# Fitting a nanobody to a KaiC-like domain

A leucine in one of the target's helices lay at the centre of the binding site, with tyrosines nearby. The target was a bacterial KaiC-like domain-containing protein, and the binder was a nanobody. All structures and binding effects were computed, with none measured experimentally.

Target sequence: MNNINEKLAQMSGGEVIAIDVPADGIMRANVEIIKNLHAQGYVGVYIALSKNYQELAQIFDYAGIDKTKLYIVDGISNVYGSALSKLPNVKYVDSPSAIKTIDGAVKDFLDTIQGDKKFVLLDSATVLLLYNSFEQVVSLCGMLSERAKKDRSVCIIMSLFLGVPNKKMSEGLVAVVDEFVSFS

Starting nanobody: QVQLVESGGGLVQAGGSLRLSCAASGFTVRYAAMHWYRQAPGKEREWVAAIYAGGGNTHYADSVKGRFTISRDNAKNTVYLQMNSLKPEDTAVYYCNVLYLNSLGIVENYWGQGTQVTVSA

Predicted complex (target, then binder):
Amino acid sequence: MNNINEKLAQMSGGEVIAIDVPADGIMRANVEIIKNLHAQGYVGVYIALSKNYQELAQIFDYAGIDKTKLYIVDGISNVYGSALSKLPNVKYVDSPSAIKTIDGAVKDFLDTIQGDKKFVLLDSATVLLLYNSFEQVVSLCGMLSERAKKDRSVCIIMSLFLGVPNKKMSEGLVAVVDEFVSFS
Amino acid sequence: QVQLVESGGGLVQAGGSLRLSCAASGFTVRYAAMHWYRQAPGKEREWVAAIYAGGGNTHYADSVKGRFTISRDNAKNTVYLQMNSLKPEDTAVYYCNVLYLNSLGIVENYWGQGTQVTVSA
């Protein structure tokens, strides 16, 4: 936490960060990242691939996260046939395999956010590998990174678990991220 | 707990066909990324094909594209590799591999024991 909190405090816009997290700590890390960035005045887009919006909403409420400062791209509810909450801050895509649609939904939400402090949190790049080739995962990560490159008001944070051996993913991500940060 | 059992290997003449099976238990193949890999004697293990979770998108190595087809049968919790137009270069031990997101949100990685495929000239 201290390493990532220091990095988040130093953000000035346009950063692309991958966060290596033990698999059982990913949600706690994401909650702490959101709280930190909200406290700095950021508004976020959360790409939900591990848990659907209904699950996330309960977690966010318990954690005291202000959901009016968060937009959700839910990529998993439709895969499991889950009930969909019809809210203006939530978009549902068909699956984590719809990488162009995910990126489009992210763009739409980023265009909605007023101000110059925006973030995108990808939860998670590791889950994308269940639905996509490594090339497709790197492609989505690259599309998101290009947004931060073209619009310095946007920061990209990608959570992942490198404990699952995937040399190709690690190598591909080096080309698209500015920094890897361990969450401890 | 998680178990992958390959079968269907054997000896076949060049130009022939085989179908490999990977019977899975301890997870549902519909919600997993299932892969076939192969390893020829003295060579590194190489990726062959994948079928991904959800809609079942497929992807193939260039060396097998057009000849091999990966598929799954969700009712039998089994993944198949149909191998047509076999060449001596396809001779290898074929391994089934899974990436699976468990109920705790943890991605797990498992390998089967392998099945031998031998393609004679």
């Amino acid at each position: 936490m201290n390493n990532i909190n220091e990095k988040l405090a130093q953000m000035s816009g346009g950063e692309v960060i991958a966060i290596d997290v033990p698999a059982d700590g990913i949600m706690r890390a994401n909650v702490e990242i959101i709280k930190n960035l909200h406290a700095q005045g950021y508004v976020g887009v959360y790409i939900a691939l591990s848990k659907n919006y209904q699950e996330l909403a309960q977690i966010f409420d318990y954690a005291g996260i202000d959901k009016t400062k968060l937009y959700i791209v839910d990529g998993i509810s439709n895969v499991y046939g889950s009930a969909l909450s019809k809210l203006p801050n939530v978009k549902y895509v068909d699956s984590p395999s719809a990488i162009k649609t995910i990126d489009g939904a992210v763009k739409d939400f980023l265009d909605t956010i007023q101000g110059d402090k925006k973030f995108v949190l990808l939860d998670s790049a590791t889950v994308l590998l269940l639905y996509n080739s490594f090339e497709q995962v790197v492609s989505l990560c690259g599309m998101l990174s290009e947004r931060a490159k073209k619009d310095r008001s946007v920061c990209i944070i990608m959570s992942l678990f490198l404990g699952v051996p995937n040399k190709k993913m690690s190598e591909g991500l080096v080309a698209v991220v500015d920094e890897f940060v361990s969450f401890s | 707990q998680v178990q992958l059992v390959e079968s269907g290997g054997g000896l076949v003449q060049a130009g022939g066909s085989l179908r490999l099976s990977c019977a899975a238990s301890g997870f549902t193949v519909r919600y997993a990324a299932m892969h076939w890999y192969r390893q020829a004697p003295g060579k590194e293990r190489e990726w062959v094909a994948a079928i991904y979770a959800g809609g079942g998108n497929t992807h193939y190595a260039d060396s097998v594209k057009g000849r091999f087809t990966i598929s799954r049968d969700n009712a039998k919790n089994t993944v198949y590799l149909q191998m047509n137009s076999l060449k001596p270069e396809d001779t290898a031990v074929y391994y089934c591999n899974v990436l699976y997101l468990n109920s705790l949100g943890i991605v797990e990685n498992y390998w089967g024991q392998g099945t031998q495929v031998t393609v004679s000239a």

Numbering runs sequentially along each chain rather than following an antibody scheme. At the start, the binder's loops CDR1, CDR2 and CDR3 converged on that target leucine, Leu130. Each mutant was made from, and compared with, the baseline: the best nanobody so far.

## Mutant 1

Tyr31Leu in CDR1, Asn57Gly in CDR2 and Tyr100Arg in CDR3 came together. Tyr31 had rested against target Tyr80, while Asn57 and Tyr100 had grazed target Ser97 and Leu130, respectively. Predicted affinity decreased sharply, and the mutant was discarded. It could not be placed reliably on the target, leaving the responsible substitution unknown.

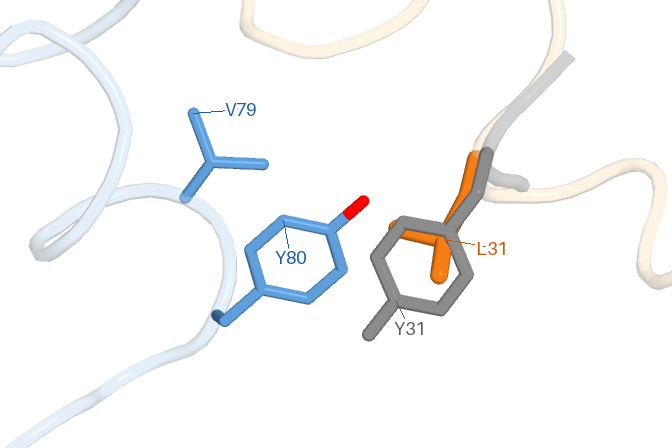
Tyr31Leu is overlaid on the baseline pose, with the old side chain gray, the new one orange, and target Val79 and Tyr80 blue. Only one of the repeated predictions is pictured each time, with dashes for its possible hydrogen bonds; the text follows the consensus of the predictions, so the two can differ.

## Mutant 2

Ala32Trp in CDR1 accompanied Ala53Tyr in CDR2. Ala32 had lacked a steady contact, whereas Ala53 had nestled against target Leu130 and Tyr131, its backbone hydrogen-bonded to that of Leu130. The mutant was predicted to bind far worse, and no dependable binding mode emerged. An aromatic ring at position 53 may have crowded the closely approaching backbones, although the tryptophan could also have distorted CDR1.

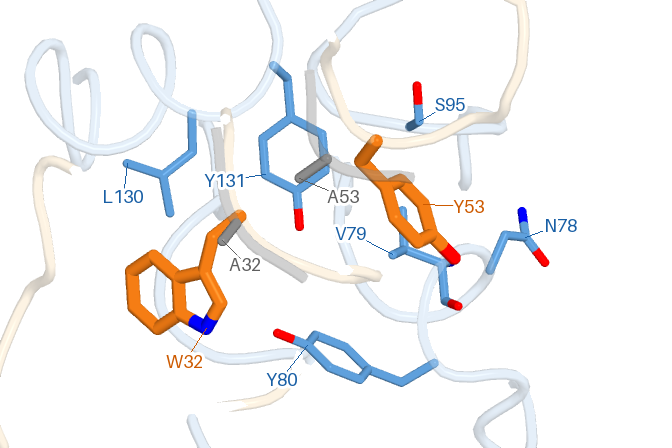
Ala53Tyr and Ala32Trp are overlaid on the baseline pose near target Tyr80, Leu130 and Tyr131.

## Mutant 3

Tyr31Leu returned with Asn57Arg and, in CDR3, Ile106Trp. On the target, Tyr31 had contacted Tyr80, Asn57 had brushed Ser97, and Ile106 had met Ala23. This mutant outperformed the starting design in silico and became the baseline.

Leu31 still touched target Tyr80, Arg57 had no consistent partner, and Trp106 covered target Ala23 and Asp24. The broad indole ring plausibly buried more of that helix, though its contribution was not isolated. Leu31 was evidently tolerable in this combination, shifting suspicion for mutant 1 toward the other substitutions.

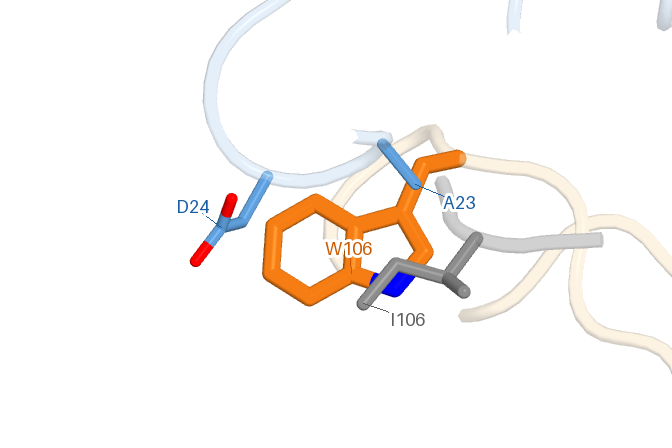
Ile106Trp is shown beside target Ala23 and Asp24.

## Mutant 4

Tyr52Val in CDR2 was paired with the reversion Trp106Ile. Tyr52 had lain along target Leu130, Tyr131, Asn132 and Ser133, and Trp106 against target Ala23 and Asp24. The modelled interaction got weaker.

Val52 fell short of Ser133, while Ile106 kept the tryptophan's partners. Binder Trp47, His59 and Leu99 gained contacts with target Phe134, Ser133 and Leu129, respectively, but these apparently did not compensate for the smaller side chains.

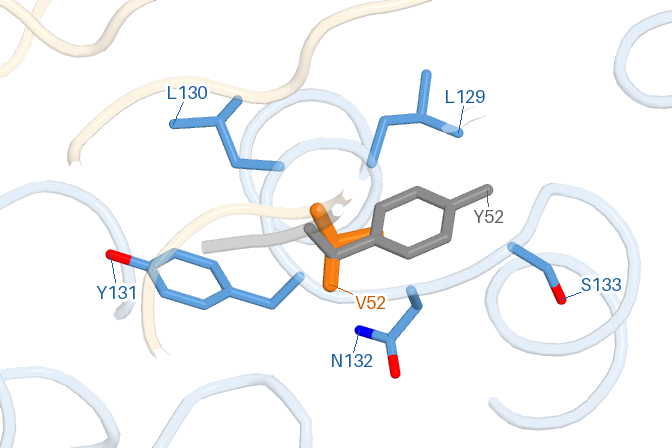
Tyr52Val is shown against target Leu129 through Ser133.

## Mutant 5

CDR3 received Tyr100Arg, Trp106Leu and Val107Ile. On the target, Tyr100 had skimmed Leu130, Trp106 had covered Ala23 and Asp24, and Val107 had fitted against Thr126, Val127 and Leu130. The combination was predicted to be very harmful.

Leu106 lost Asp24 and Ile107 lost Leu130, although binder Asn109 gained target Pro165. Arg100 still skimmed Leu130. Poorer packing was one possible cause and the arginine another, since mutant 1 had also carried it.

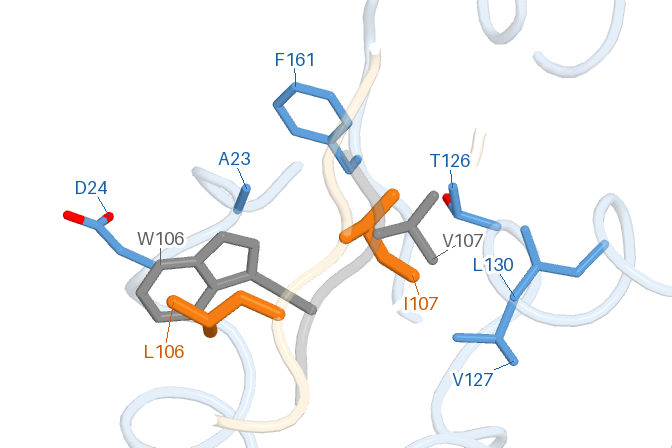
Val107Ile and Trp106Leu appear with target Ala23, Asp24, Thr126, Val127 and Leu130.

## Mutant 6

Tyr100Pro alone replaced a residue in marginal contact with target Leu130. The mutant greatly underperformed in silico, and its position on the target was uncertain. So light a contact hardly explained the loss. Proline restricts the backbone and lacks an amide hydrogen, so it may have misshaped CDR3. The tyrosine ring may also have supported the loop, which would fit the arginine mutants too.

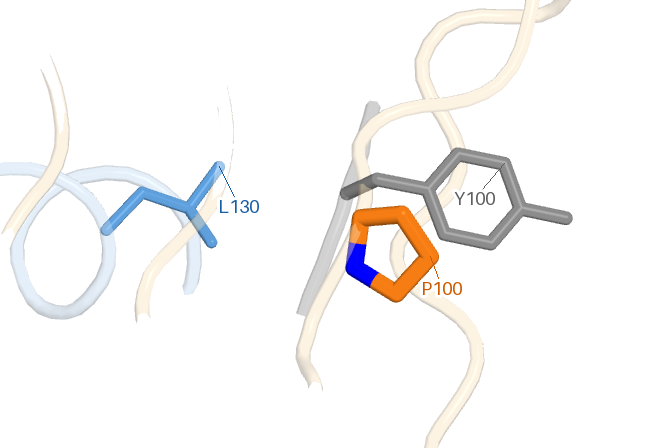
Tyr100Pro is shown near target Leu130.

## Mutant 7

Gly54Asp in CDR2 was combined with Asn109Glu in CDR3. Gly54 had only just reached target Tyr131, and Asn109 had leaned on target Val164. Predicted affinity increased, and both substitutions entered the baseline.

Asp54 lay against target Val79 and Tyr131, while Glu109 met target Pro165. Neither acid formed an evident salt bridge, so added packing was a reasonable explanation, with the credit undivided.

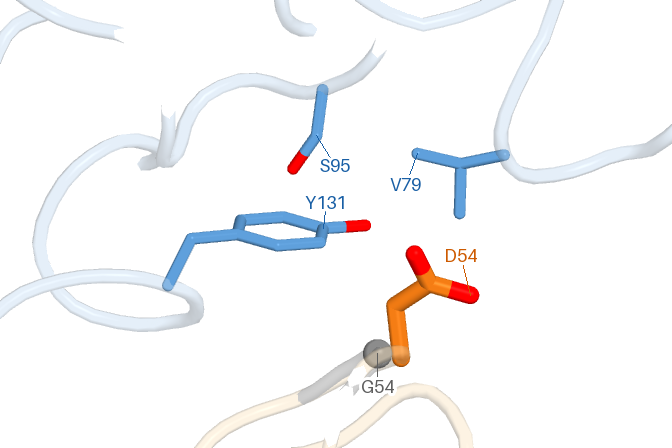
Gly54Asp appears among target Val79, Ser95 and Tyr131.

## Mutant 8

Gly55Asp altered a CDR2 residue that had no stable target contact. The mutant was predicted to bind better and became the baseline. Asp55 merely brushed target Ser97, too little to explain the gain. Replacing a flexible glycine may have steadied the loop, with the carboxylate comfortably in water.

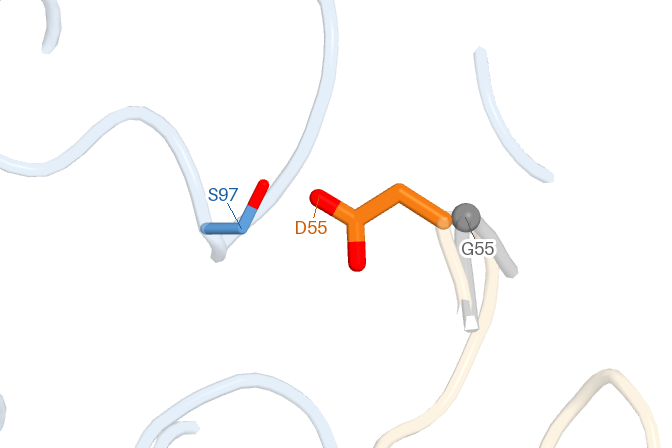
Gly55Asp is shown beside target Ser97.

## Mutant 9

Asp54Ala and Asp55Leu made both positions nonpolar. Asp54 had contacted target Val79 and Tyr131, and Asp55 had grazed target Ser97. Predicted affinity decreased, so the aspartates stayed.

Ala54 kept Tyr131 but lost Val79, and Leu55 still only grazed Ser97. The shorter reach of alanine, or a leucine with little to bury itself against, could have been responsible.

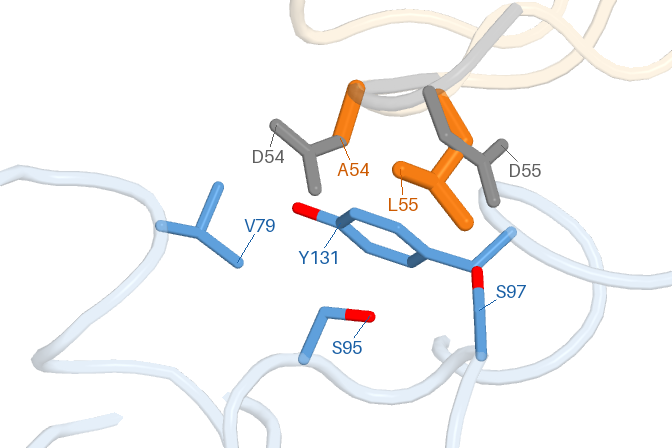
Asp54Ala and Asp55Leu appear with target Val79, Ser95, Ser97 and Tyr131.

## Mutant 10

Tyr52Glu and Ala53Phe changed neighbours in CDR2. Tyr52 had spanned target Leu130 through Ser133, while Ala53 had touched Leu130 and Tyr131 and supplied the backbone hydrogen bond. The modelled interaction got much weaker, with no trustworthy arrangement of the complex. Burying a charge near leucine is costly, and a ring at position 53 may have lacked room, as suspected for mutant 2.

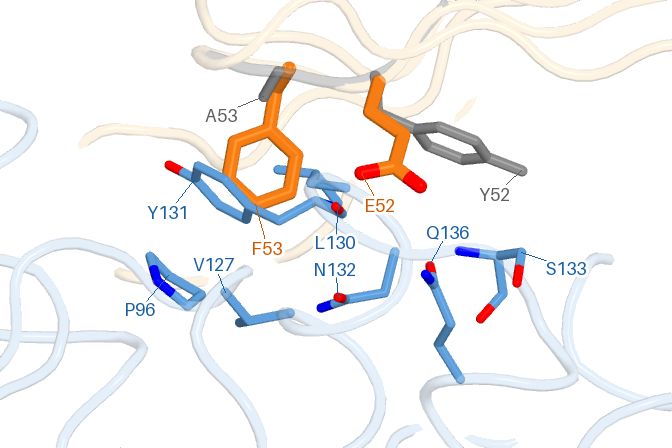
Tyr52Glu and Ala53Phe are overlaid on the baseline pose around target Leu130 through Ser133.

## Mutant 11

Tyr52Val, now alone, removed the ring lying along target Leu130 through Ser133. It was predicted to be harmful. Val52 retained only Tyr131 and Asn132, although binder His59 picked up Ser133. This isolated a cost at position 52, probably because short, branched valine could not cover the same stretch.

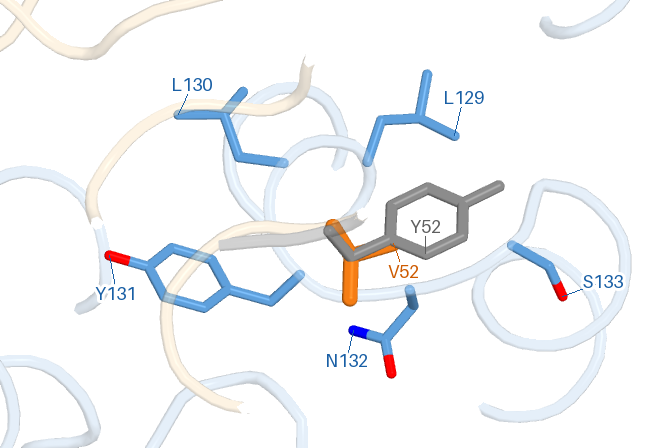
Tyr52Val appears alongside target Leu129 through Ser133.

## Mutant 12

Ala32Lys and Ala33Gly in CDR1 came with Arg57Val. Ala33 had sat against target Leu130, which Ala32 touched lightly. In this baseline, Arg57 had hydrogen-bonded to target Asn132, Gln136 and the Tyr131 backbone. Predicted affinity decreased steeply, and the binding geometry was left unresolved.

Valine's side chain cannot make those bonds, glycine lacks alanine's methyl group, and lysine adds bulk and charge. Any of these might have contributed.

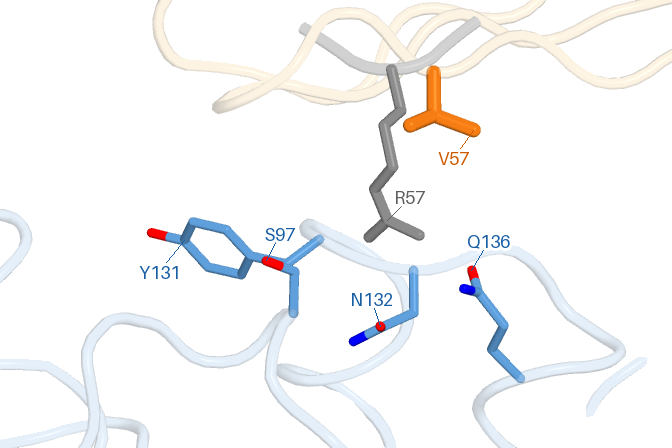
Arg57Val is shown with target Ser97, Tyr131, Asn132 and Gln136.

## Mutant 13

Asp54Tyr joined the CDR3 substitutions Leu101Ile and Leu104Met. On the target, Asp54 had met Val79 and Tyr131, Leu101 had rested on Ser50, and Leu104 had skimmed Lys51. The mutant underperformed in silico.

Tyr54 added target Ser95, Ile101 traded Ser50 for target Leu130, and Met104 had no lasting contact. The wider reach at position 54 was apparently either unhelpful or outweighed by the CDR3 changes.

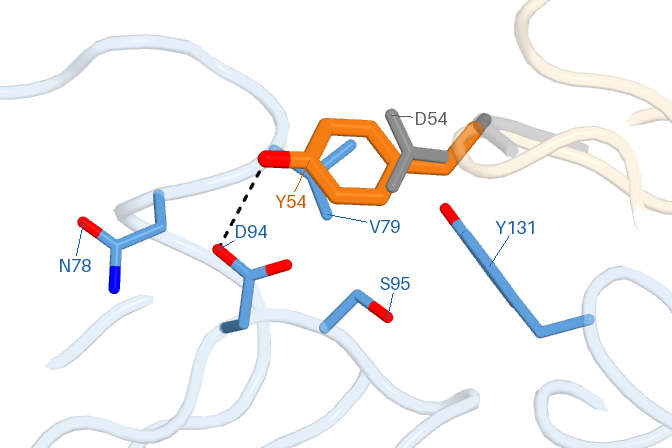
Asp54Tyr appears near target Val79, Ser95 and Tyr131.

## Mutant 14

Leu101Gln put an amide where leucine had touched target Ser50. It was predicted to be harmless but brought no clear gain, so Leu101 stayed.

Gln101 hydrogen-bonded to target Tyr80 and the backbones of Leu49 and Ser50, and contacted target Val127. Binder Trp106 gained a hydrogen bond to the target's Ala23 backbone, and binder Val107 reached target Phe161. The new bonds may only have repaid the cost of stripping water from polar groups.

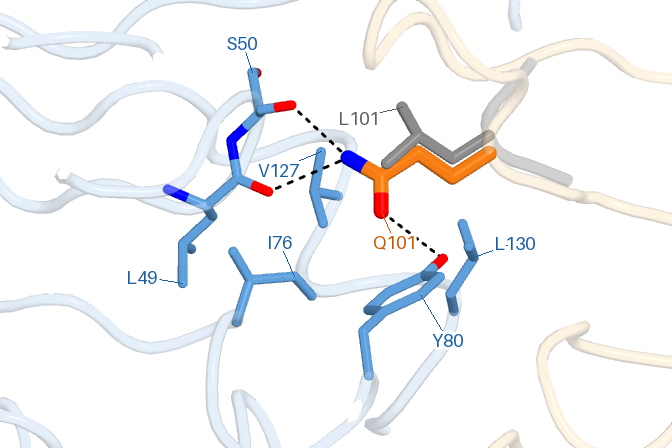
Leu101Gln is shown among target Leu49, Ser50, Tyr80 and Val127.

## Mutant 15

Leu101Ser and Glu109Asp shortened side chains that had contacted target Ser50 and Pro165, respectively. The mutant was predicted to bind much worse.

Ser101 scarcely reached target Leu130, and Asp109 had no steady partner. Binder Leu31 also lost target Tyr80, and binder Tyr52 lost Leu130, suggesting a wider loosening. Since glutamine had been tolerated at position 101, lost length seemed a likelier cause than polarity.

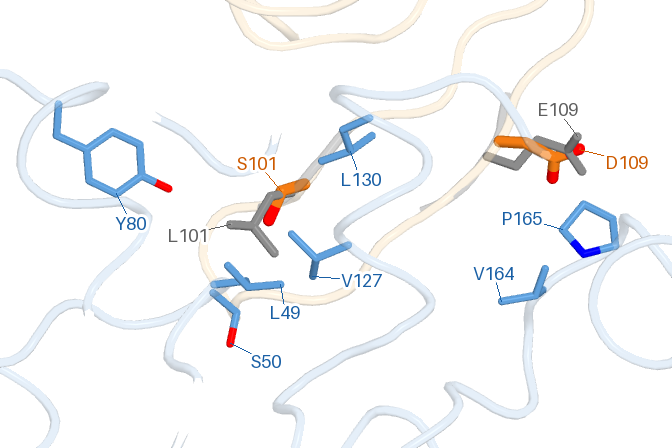
Leu101Ser and Glu109Asp appear with target Ser50, Tyr80, Leu130 and Pro165.

## Mutant 16

Tyr52Ser kept a hydroxyl but removed the ring that had covered target Leu130 through Ser133. The modelled interaction got weaker. Ser52 contacted only Tyr131, which suggested, as valine had, that this position benefited from a broad side chain.

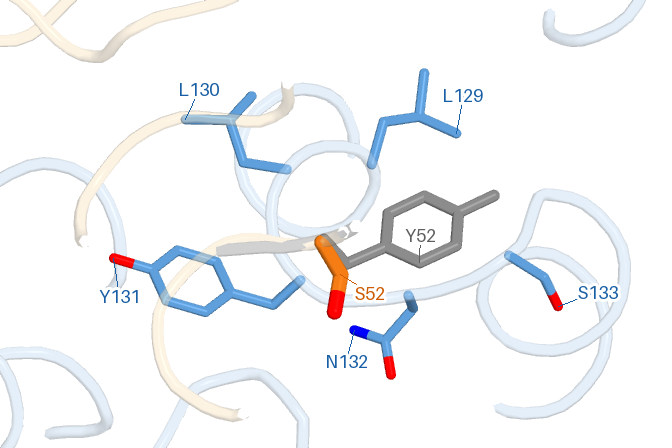
Tyr52Ser is shown next to target Leu129 through Ser133.

## What the predictions favored

Mutant 8 was the best design overall and was predicted to bind far better than the start. It carried Tyr31Leu, Gly54Asp, Gly55Asp, Asn57Arg, Ile106Trp and Asn109Glu, and its interface was modelled with confidence.

Final nanobody: QVQLVESGGGLVQAGGSLRLSCAASGFTVRLAAMHWYRQAPGKEREWVAAIYADDGRTHYADSVKGRFTISRDNAKNTVYLQMNSLKPEDTAVYYCNVLYLNSLGWVEEYWGQGTQVTVSA

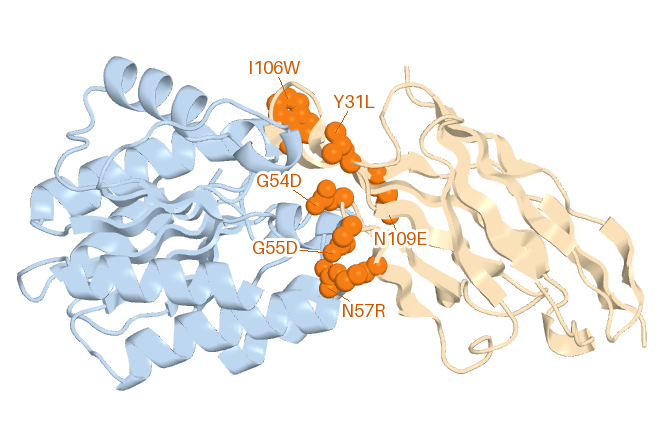
The final complex is shown with the target pale blue, the binder pale orange and the substituted side chains as orange spheres.

The predictions favored a binder that enclosed target Leu130 with small alanines at 33 and 53, aliphatic Leu99 and Val107, and an aromatic ring at 52, while preserving the backbone hydrogen bond from position 53. Around this core, the preferred design set Leu31 against target Tyr80, Asp54 against target Val79 and Tyr131, broad Trp106 against target Ala23 and Asp24, and Glu109 against target Pro165. Long, polar Arg57 bonded to target Tyr131, Asn132 and Gln136. Single substitutions supported tyrosine at 52, aspartate over glycine at 55, and either leucine or glutamine at 101.

The predictions disfavored shrinking binder Tyr52 or placing proline at 100. Less certainly, because the substitutions came in groups, they also disfavored bulk at 32 and 53, arginine at 100, and shorter side chains at 57, 101, 106 and 109.